A proline lodged between two cysteines, at the start of a helix, is the landmark of this site on a glutaredoxin domain-containing protein from Frigidibacter. The binder was an antibody Fv, numbered here sequentially along each chain. All structures and outcomes were computed, so even a plausible effect on binding is a forecast that has not been measured.

Target: MSHNHIELFTTPTCPDCVILKRWLEAQGLVYIERDLRNPGIAEEARRRTGLRIAPITIIDGKALWGPAADQIARLRPLIGVAHAD

Starting Fv: VH: QVQLKQSDAELVKPGASVKISCKASGYTLDVAWSHWVKQKPEQGLDWIGYIDTLFGEPKYNEKFKDKVTLTADKSSSTASMHLNSLTSEDSAVYFCKRVYYMYDYWGQGTTLTVSS VL: DILMTQSHKFMSTSVGDRVSITCKASQDIGFFLAWYQQKPGRSPKVLIYSADIRYTGVPDRFTGSGSGTDFTLTISNVQSEDLTDYFCQQDYEPPLTFGVGTKLELK

Here is the predicted structure of the unmutated complex.
Amino acid sequence: MSHNHIELFTTPTCPDCVILKRWLEAQGLVYIERDLRNPGIAEEARRRTGLRIAPITIIDGKALWGPAADQIARLRPLIGVAHAD
Amino acid sequence: QVQLKQSDAELVKPGASVKISCKASGYTLDVAWSHWVKQKPEQGLDWIGYIDTLFGEPKYNEKFKDKVTLTADKSSSTASMHLNSLTSEDSAVYFCKRVYYMYDYWGQGTTLTVSS
Amino acid sequence: DILMTQSHKFMSTSVGDRVSITCKASQDIGFFLAWYQQKPGRSPKVLIYSADIRYTGVPDRFTGSGSGTDFTLTISNVQSEDLTDYFCQQDYEPPLTFGVGTKLELK
Repeated sequence: MSHNHIELFTTPTCPDCVILKRWLEAQGLVYIERDLRNPGIAEEARRRTGLRIAPITIIDGKALWGPAADQIARLRPLIGVAHAD
Repeated sequence: QVQLKQSDAELVKPGASVKISCKASGYTLDVAWSHWVKQKPEQGLDWIGYIDTLFGEPKYNEKFKDKVTLTADKSSSTASMHLNSLTSEDSAVYFCKRVYYMYDYWGQGTTLTVSS
Repeated sequence: DILMTQSHKFMSTSVGDRVSITCKASQDIGFFLAWYQQKPGRSPKVLIYSADIRYTGVPDRFTGSGSGTDFTLTISNVQSEDLTDYFCQQDYEPPLTFGVGTKLELK
């Protein structure tokens, strides 16, 4: 059974972040949420990706960004589980 | 290519209720938040709240929670704001704004005039 | 609620000048600040988001700077169409409050 390491950089007022979290949870996937309002987290995200925009998904060391729908499309082949969209 | 069209200007009597609609074309709203903003003449902008079009869960600025009800219909790509118990203080231009990732799309505004 | 203060309601300038409009937040909001332009009778347009990122299609003469509590919108080489209203807004936490605006006028 594959087990992905997922980090999700979010803010509380980000609509795509809510969609991504709900989708990941619906897939039964565990993820670590990183709040970009924390200056240390924001600086880390900037260093790793060059971005200060939510959401950013890190999956098994790969960074994904863009609208939730685009990220979900890119996530499906990476997670190795049944897709529900 | 995304366009937001708001409903036409309204002239209403005190104590009435009104519904202001905001319909998206050129893109679906099932992954976006609809924000609402009030602007009185010669005054700043007041953030009213938002609603997501997928889950229908509104969030209100506390100062508007008893005045406003936000709804969304993803099948028609329409978000709506209901204003109740209207007074002259509700006379303003009301804007909808859609937030999709980093993109901002604004409606043209709807003028509400509350007059006896 | 986070108070957004634009200390100058009006600012005078000339075409070709460089002007800076300021906005101060009542608490540290990181980089969660947007700048809007609004012409009379029109809806607002976003110029800058995340404090310093220019929105698609916005001319290079518009520059955002700052983080934390002190933010600046700088307009270099002011054009006649720039003589209008500018608002800041925080998107750190609800309610997503605006500054009262700064009207840029011809000197």

Binder residues are marked VH or VL, and unmarked residues belong to the target. The starting Fv could not be placed on the target with confidence.

## Variant 1: CDR-H3 and CDR-L3

VH Y101N with VL Y92K ranked lower than the start. Two aromatic rings gave way to polar side chains, but neither design had a reliable pose, so contacts could not explain the drop.

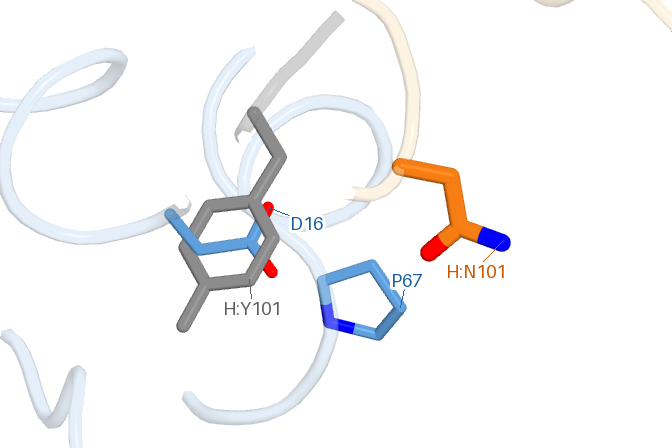
VH Y101N near Asp16 and Pro67, with the old binder laid onto the new pose; in close-ups the old side chain is gray, the new one orange and the target blue. Only one of the repeated predictions is pictured each time, with dashes for its possible hydrogen bonds; the text follows the consensus of the predictions, so the two can differ.

## Variant 2: CDR-H2, CDR-H3 and CDR-L3

Predicted binding was reduced by VH E57Q/V99L with VL Y92D. The swaps removed one negative charge, enlarged an aliphatic side chain and replaced a ring with an acid. Placement remained uncertain, leaving the cause unknown.

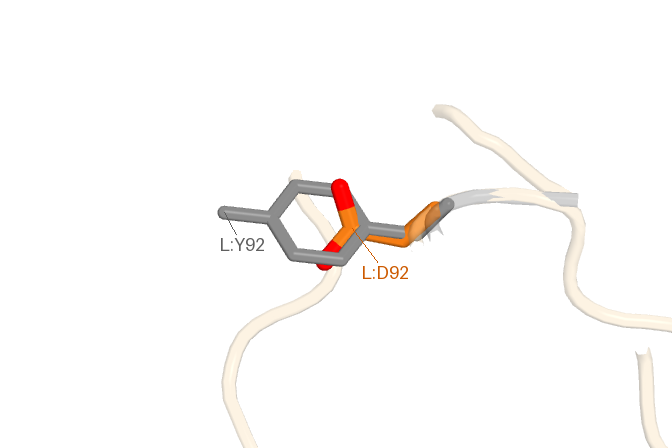
VL Y92D, with the old binder laid onto the new pose and no target residue near enough to draw.

## Variant 3: VH 101 and VL 92

VH Y101S with VL Y92E came out behind in the prediction, again without a trustworthy pose. Every variant so far had removed VL Tyr92, which hinted that it was useful, though it never changed alone. The start remained the best design so far.

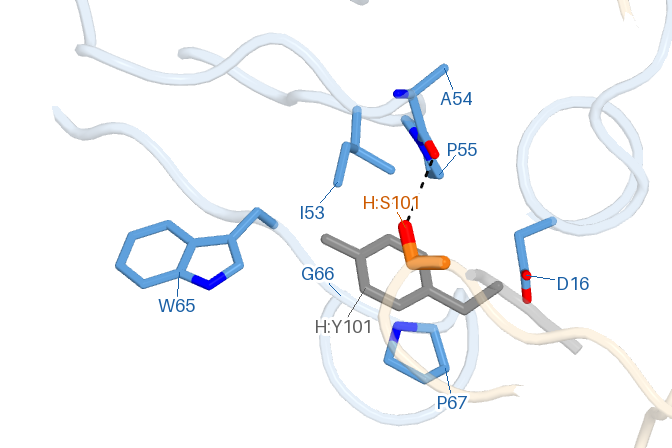
VH Y101S with Asp16, Ile53 to Pro55 and Trp65 to Pro67.

## Variant 4: VH 100 and VL 91

VH Y100R with VL D91Y was predicted to stabilize the complex, and both swaps were kept. A credible pose appeared, in which VH Arg100 grazed Asp16 and the backbone of VL Tyr91 hydrogen-bonded to Thr13. Adding a positive charge and removing a negative one may have eased the approach to acidic Asp16, although no salt bridge was seen there.

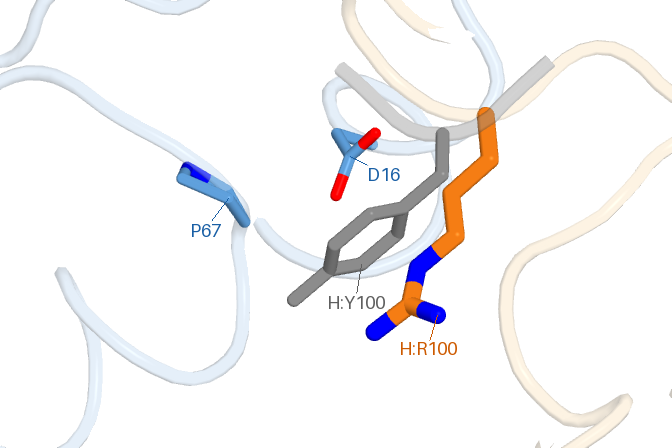
VH Y100R beside Asp16 and Pro67.

## Variant 5: CDR-H3, CDR-L1 and CDR-L3

VH M102Y with VL F32M/P94F ranked higher and became the best design so far. VH Met102 had made no lasting contact, whereas the tyrosine lay against Ile53 and hydrogen-bonded to the Ala54 backbone. A ring with a polar tip suits a spot where a greasy side chain adjoins exposed main chain.

VL Met32 kept the phenylalanine's contacts with Thr11, Leu36 and Arg37, and VL Phe94 rested on Thr13 as the proline had. Elsewhere, VL Ser50 gained a hydrogen bond to the Arg52 backbone, while VH Tyr101 and VL Tyr49 left Ile53 and VL Phe31 left Ala42. The new tyrosine was a plausible contributor, but was not tested alone.

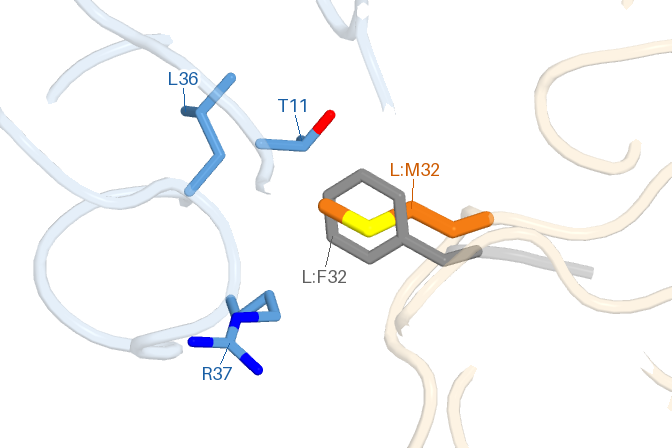
VL F32M against Thr11, Leu36 and Arg37.

## Variant 6: VH 102, VL 31 and VL 50

VH Y102W with VL F31V/S50T was expected to hurt binding. The tryptophan lay over Gly66 and Pro67, giving up Ile53 and the Ala54 hydrogen bond, and VH Tyr101 returned to Ile53. VL Val31 only brushed Arg52, where the phenylalanine had packed, and VL Thr50 touched Arg52 without the serine's hydrogen bond. Losing those bonds to the target's main chain may have outweighed the new packing.

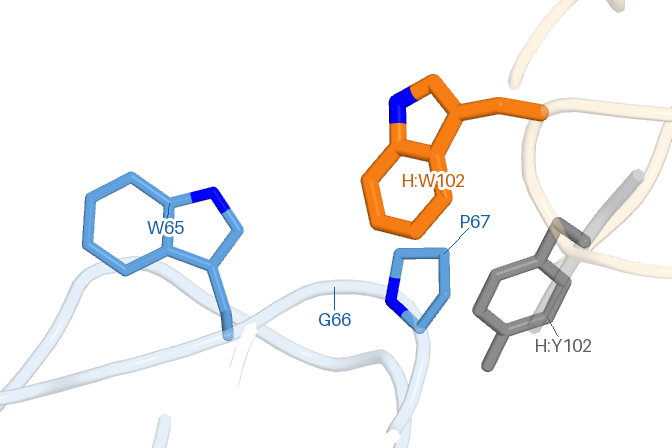
VH Y102W near Trp65, Gly66 and Pro67, with the old binder laid onto the new pose.

## Variant 7: VH 100 and VL 91

With VH R100K and VL Y91H, predicted binding was reduced and the Fv sat differently on the target. The lysine lost the arginine's glancing contacts with Asp16, Pro67 and Ala69. The histidine skimmed Ala69 and lacked the backbone bond to Thr13. Keeping the positive charge was not enough in this pair, and the shifted pose obscured which swap mattered.

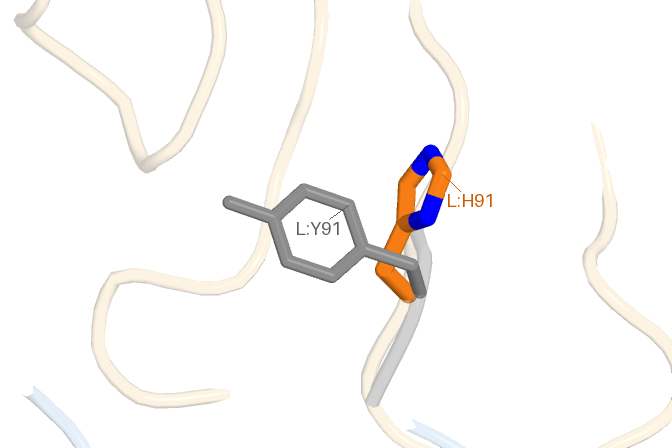
VL Y91H, with the old binder laid onto the new pose and no target residue within drawing range.

## Variant 8: VH 104 and VL 31

VH D104E with VL F31W came out ahead in the prediction and was carried forward. Neither acid at VH 104 engaged the target. At VL 31, phenylalanine had packed against Arg52 alone, while tryptophan also reached Leu36 and Ile53. A broad indole can cover both an arginine and its aliphatic neighbours, making it the likelier source of the gain.

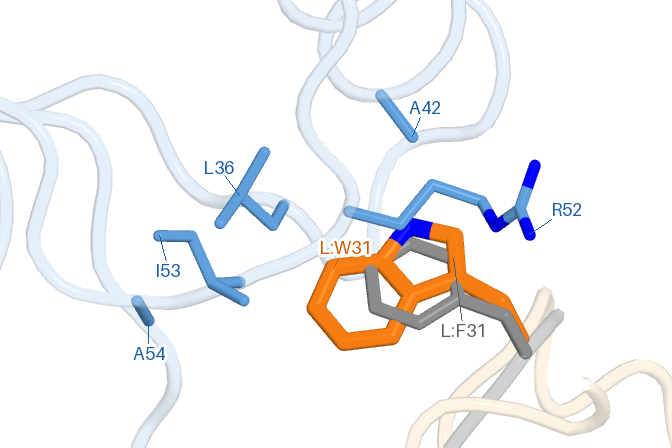
VL F31W among Leu36, Ala42, Arg52, Ile53 and Ala54.

## Variant 9: CDR-H1 and CDR-H2

VH D30T/D52S/T53L improved predicted binding, and all three swaps stayed. None of these positions held a persistent target contact before or after, so the contacts offered no explanation. Altered loop shape or the removal of two negative charges might have contributed.

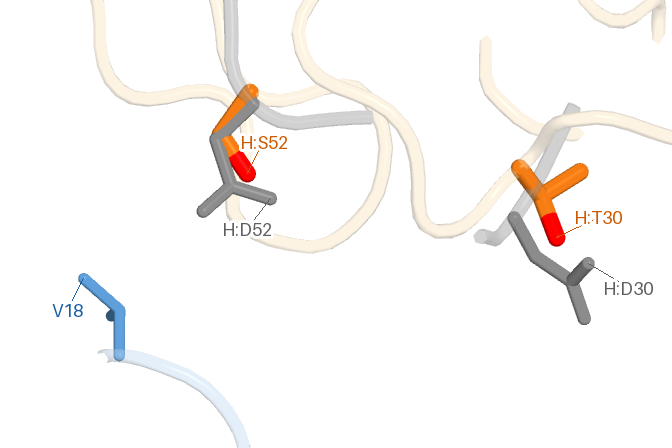
VH D30T and D52S, with Val18 of the target.

## Variant 10: VH 33 and VL 53

VH W33Q with VL I53D was expected to help, and this became the best design so far. The tryptophan had covered Thr13, Cys14, Pro15 and Val18, while the glutamine touched only Pro15. VL 53 stayed off the target, and VL Tyr92 lost a hydrogen bond to the Arg37 backbone. A shrinking interface did not explain the gain. Perhaps the indole had been crowded, or the new acid complemented the target's arginines from a distance.

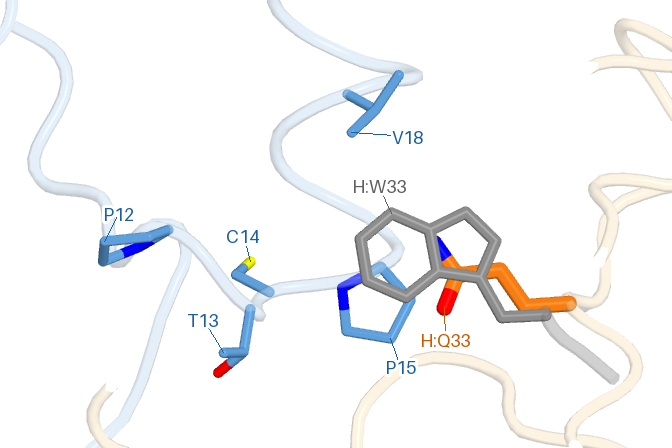
VH W33Q beside Pro12, Thr13, Cys14, Pro15 and Val18.

## Variant 11: VH 55, VH 101 and VL 31

VH F55L/Y101P with VL W31F was predicted to destabilize the complex severely. VH Phe55 had spanned Val18, Ile19 and Arg22 along a helix face, but leucine reached only Ile19. VH Tyr101 had lain across Pro55, Gly66 and Pro67, hydrogen-bonding to the Gly66 backbone and, through its own backbone, to Asp16. Proline, with neither a hydroxyl nor a backbone NH, stayed against Asp16, Gly66 and Pro67 but lost those bonds and Pro55.

VL Phe31 moved to Pro39 and Glu43. VL Met32 lost Leu36, VL Ser50 its bond to Arg52, and VL Glu93 its salt bridge with Arg37. New packing by VH Tyr50 on Pro15, VH Arg100 on Pro67 and VH Tyr102 on Trp65 apparently could not compensate.

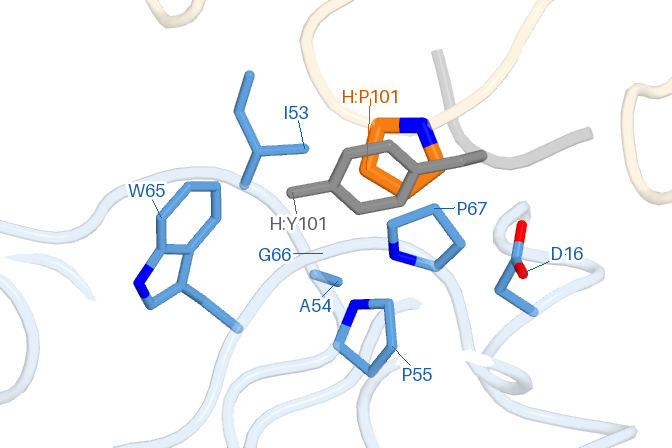
VH Y101P with Asp16, Ile53 to Pro55 and Trp65 to Pro67.

## Variant 12: VH 103 and VL 94

VH Y103F with VL F94L ranked lower. Either ring at VH 103 just grazed Pro67, and VL Leu94 still rested on Thr13. With the same partners before and after, the contacts did not show whether the missing hydroxyl or the smaller side chain was responsible.

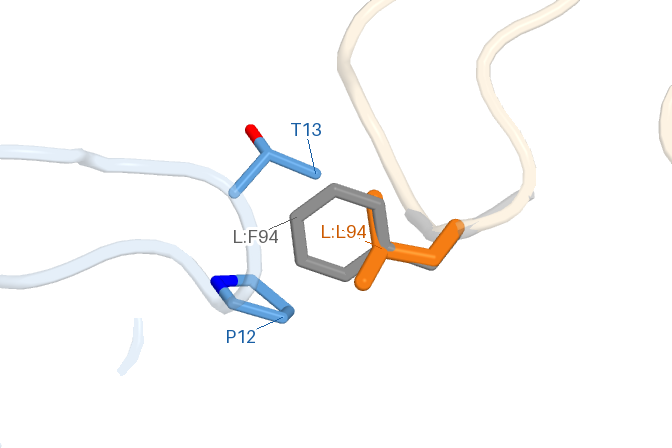
VL F94L next to Pro12 and Thr13.

## Variant 13: VH 55, VH 101 and VL 52

Predicted binding fell sharply with VH F55E/Y101I and VL D52G. VH Glu55 formed a salt bridge with Arg22 but abandoned Val18 and Ile19, and VH Glu57 lost its own bridge to Arg22, so the charge pair merely changed hands. VH Ile101 kept the backbone bond to Asp16 and touched Ile53, Gly66 and Pro67, yet lacked Pro55 and the Gly66 bond. Glycine at VL 52 removed a salt bridge with Arg52. VH Val31 replaced VH Leu54 against Ile19, and VL Trp31 slipped off Ile53.

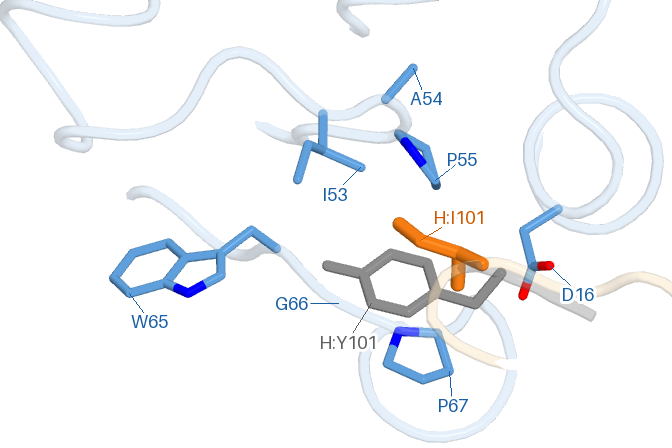
VH Y101I with Asp16, Ile53 to Pro55 and Trp65 to Pro67.

## Variant 14: VH 55, VH 100 and VL 94

VH F55S/R100Y with VL F94Y came out far behind in the prediction, and the Fv no longer had a dependable pose. Serine is too small to cover the helix face as VH Phe55 had. However, the variant also undid the arginine swap near Asp16 and added a hydroxyl to the ring that had met Thr13, so the cause could not be isolated.

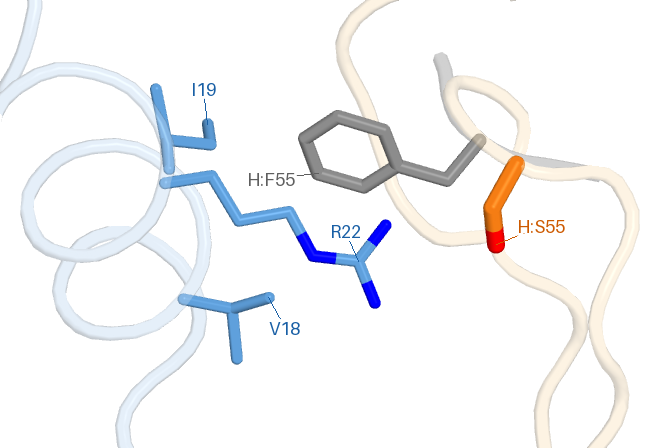
VH F55S near Val18, Ile19 and Arg22, with the variant laid onto the earlier design's pose.

## Variant 15: VH 55, VH 101 and VL 92

VH F55I/Y101R with VL Y92R ranked far lower, and its placement was uncertain. It removed the rings that had met the helix face, the Gly66–Pro67 loop and Arg37. An arginine at VL 92 may also have been repelled by Arg37, against which the tyrosine had packed.

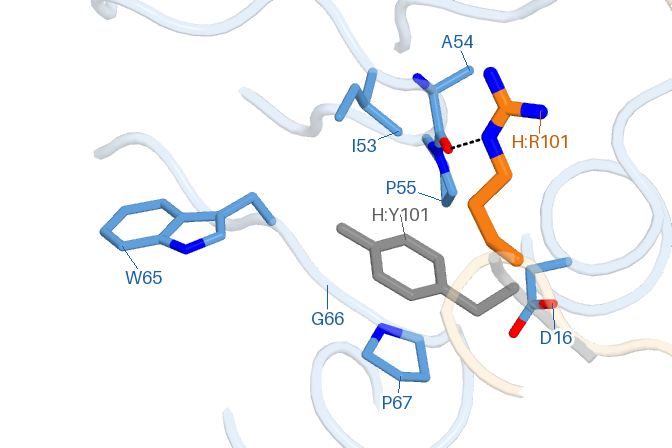
VH Y101R with Asp16, Ile53 to Pro55 and Trp65 to Pro67.

## Variant 16: VH 54 and VH 101

VH L54K/Y101L was expected to hurt binding badly. The lysine gave up the leucine's hydrophobic contact with Ile19. VH Leu101 retained the backbone bond to Asp16 and packed against Asp16, Gly66 and Pro67, but missed Pro55 and the Gly66 hydrogen bond. As with isoleucine, aliphatic bulk seemed to reproduce only part of the tyrosine's role.

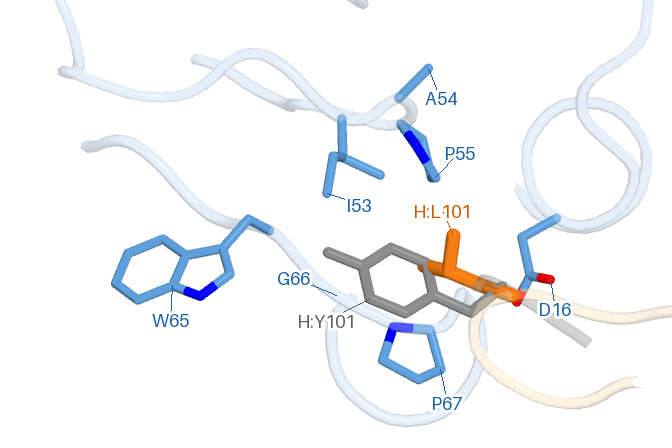
VH Y101L with Asp16, Ile53 to Pro55 and Trp65 to Pro67.

## The resulting design

Variant 10 was the best overall, ranking far above the start with a confidently predicted interface. It carried VH D30T/W33Q/D52S/T53L/Y100R/M102Y/D104E and VL F31W/F32M/I53D/D91Y/P94F.

Final Fv: VH: QVQLKQSDAELVKPGASVKISCKASGYTLTVAQSHWVKQKPEQGLDWIGYISLLFGEPKYNEKFKDKVTLTADKSSSTASMHLNSLTSEDSAVYFCKRVRYYYEYWGQGTTLTVSS VL: DILMTQSHKFMSTSVGDRVSITCKASQDIGWMLAWYQQKPGRSPKVLIYSADDRYTGVPDRFTGSGSGTDFTLTISNVQSEDLTDYFCQQYYEFPLTFGVGTKLELK

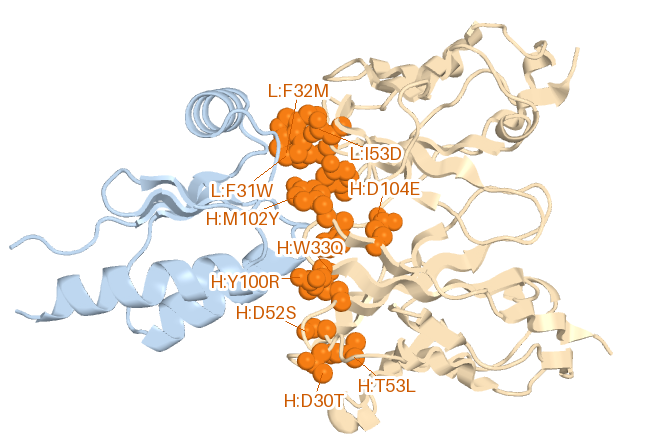
The whole final complex, with the target pale blue, the binder pale orange and side chains that differ from the start as orange spheres.

## What the target wants

The predictions favored tyrosines at VH 101 and 102, whose rings covered Pro55, Pro67 and Ile53 while they hydrogen-bonded to the backbones of Gly66 and Ala54. On the helix, they favored hydrophobic VH Leu54 and aromatic VH Phe55 over Ile19 and Val18, with the more compact VH Gln33 and Val99 at Pro15.

Each target arginine had both a ring and an acid as partners: VH Phe55 and Glu57 for Arg22, VL Tyr92 and Glu93 for Arg37, and VL Trp31 and Asp52 for Arg52. Small, polar VL Ser50 reached the Arg52 backbone, VL Met32 covered Thr11 and Leu36, and VL Tyr91, Phe94 and Leu96 surrounded Thr13. VH Arg100 was preferred despite its light contact.

The models argued against replacing VH Phe55, VH Tyr101 or VL Tyr92, shrinking VL 31, or trading hydrophobic cover for charge on the helix face. Because the swaps always came in groups, these were predicted preferences for combinations, and no single residue's share was established.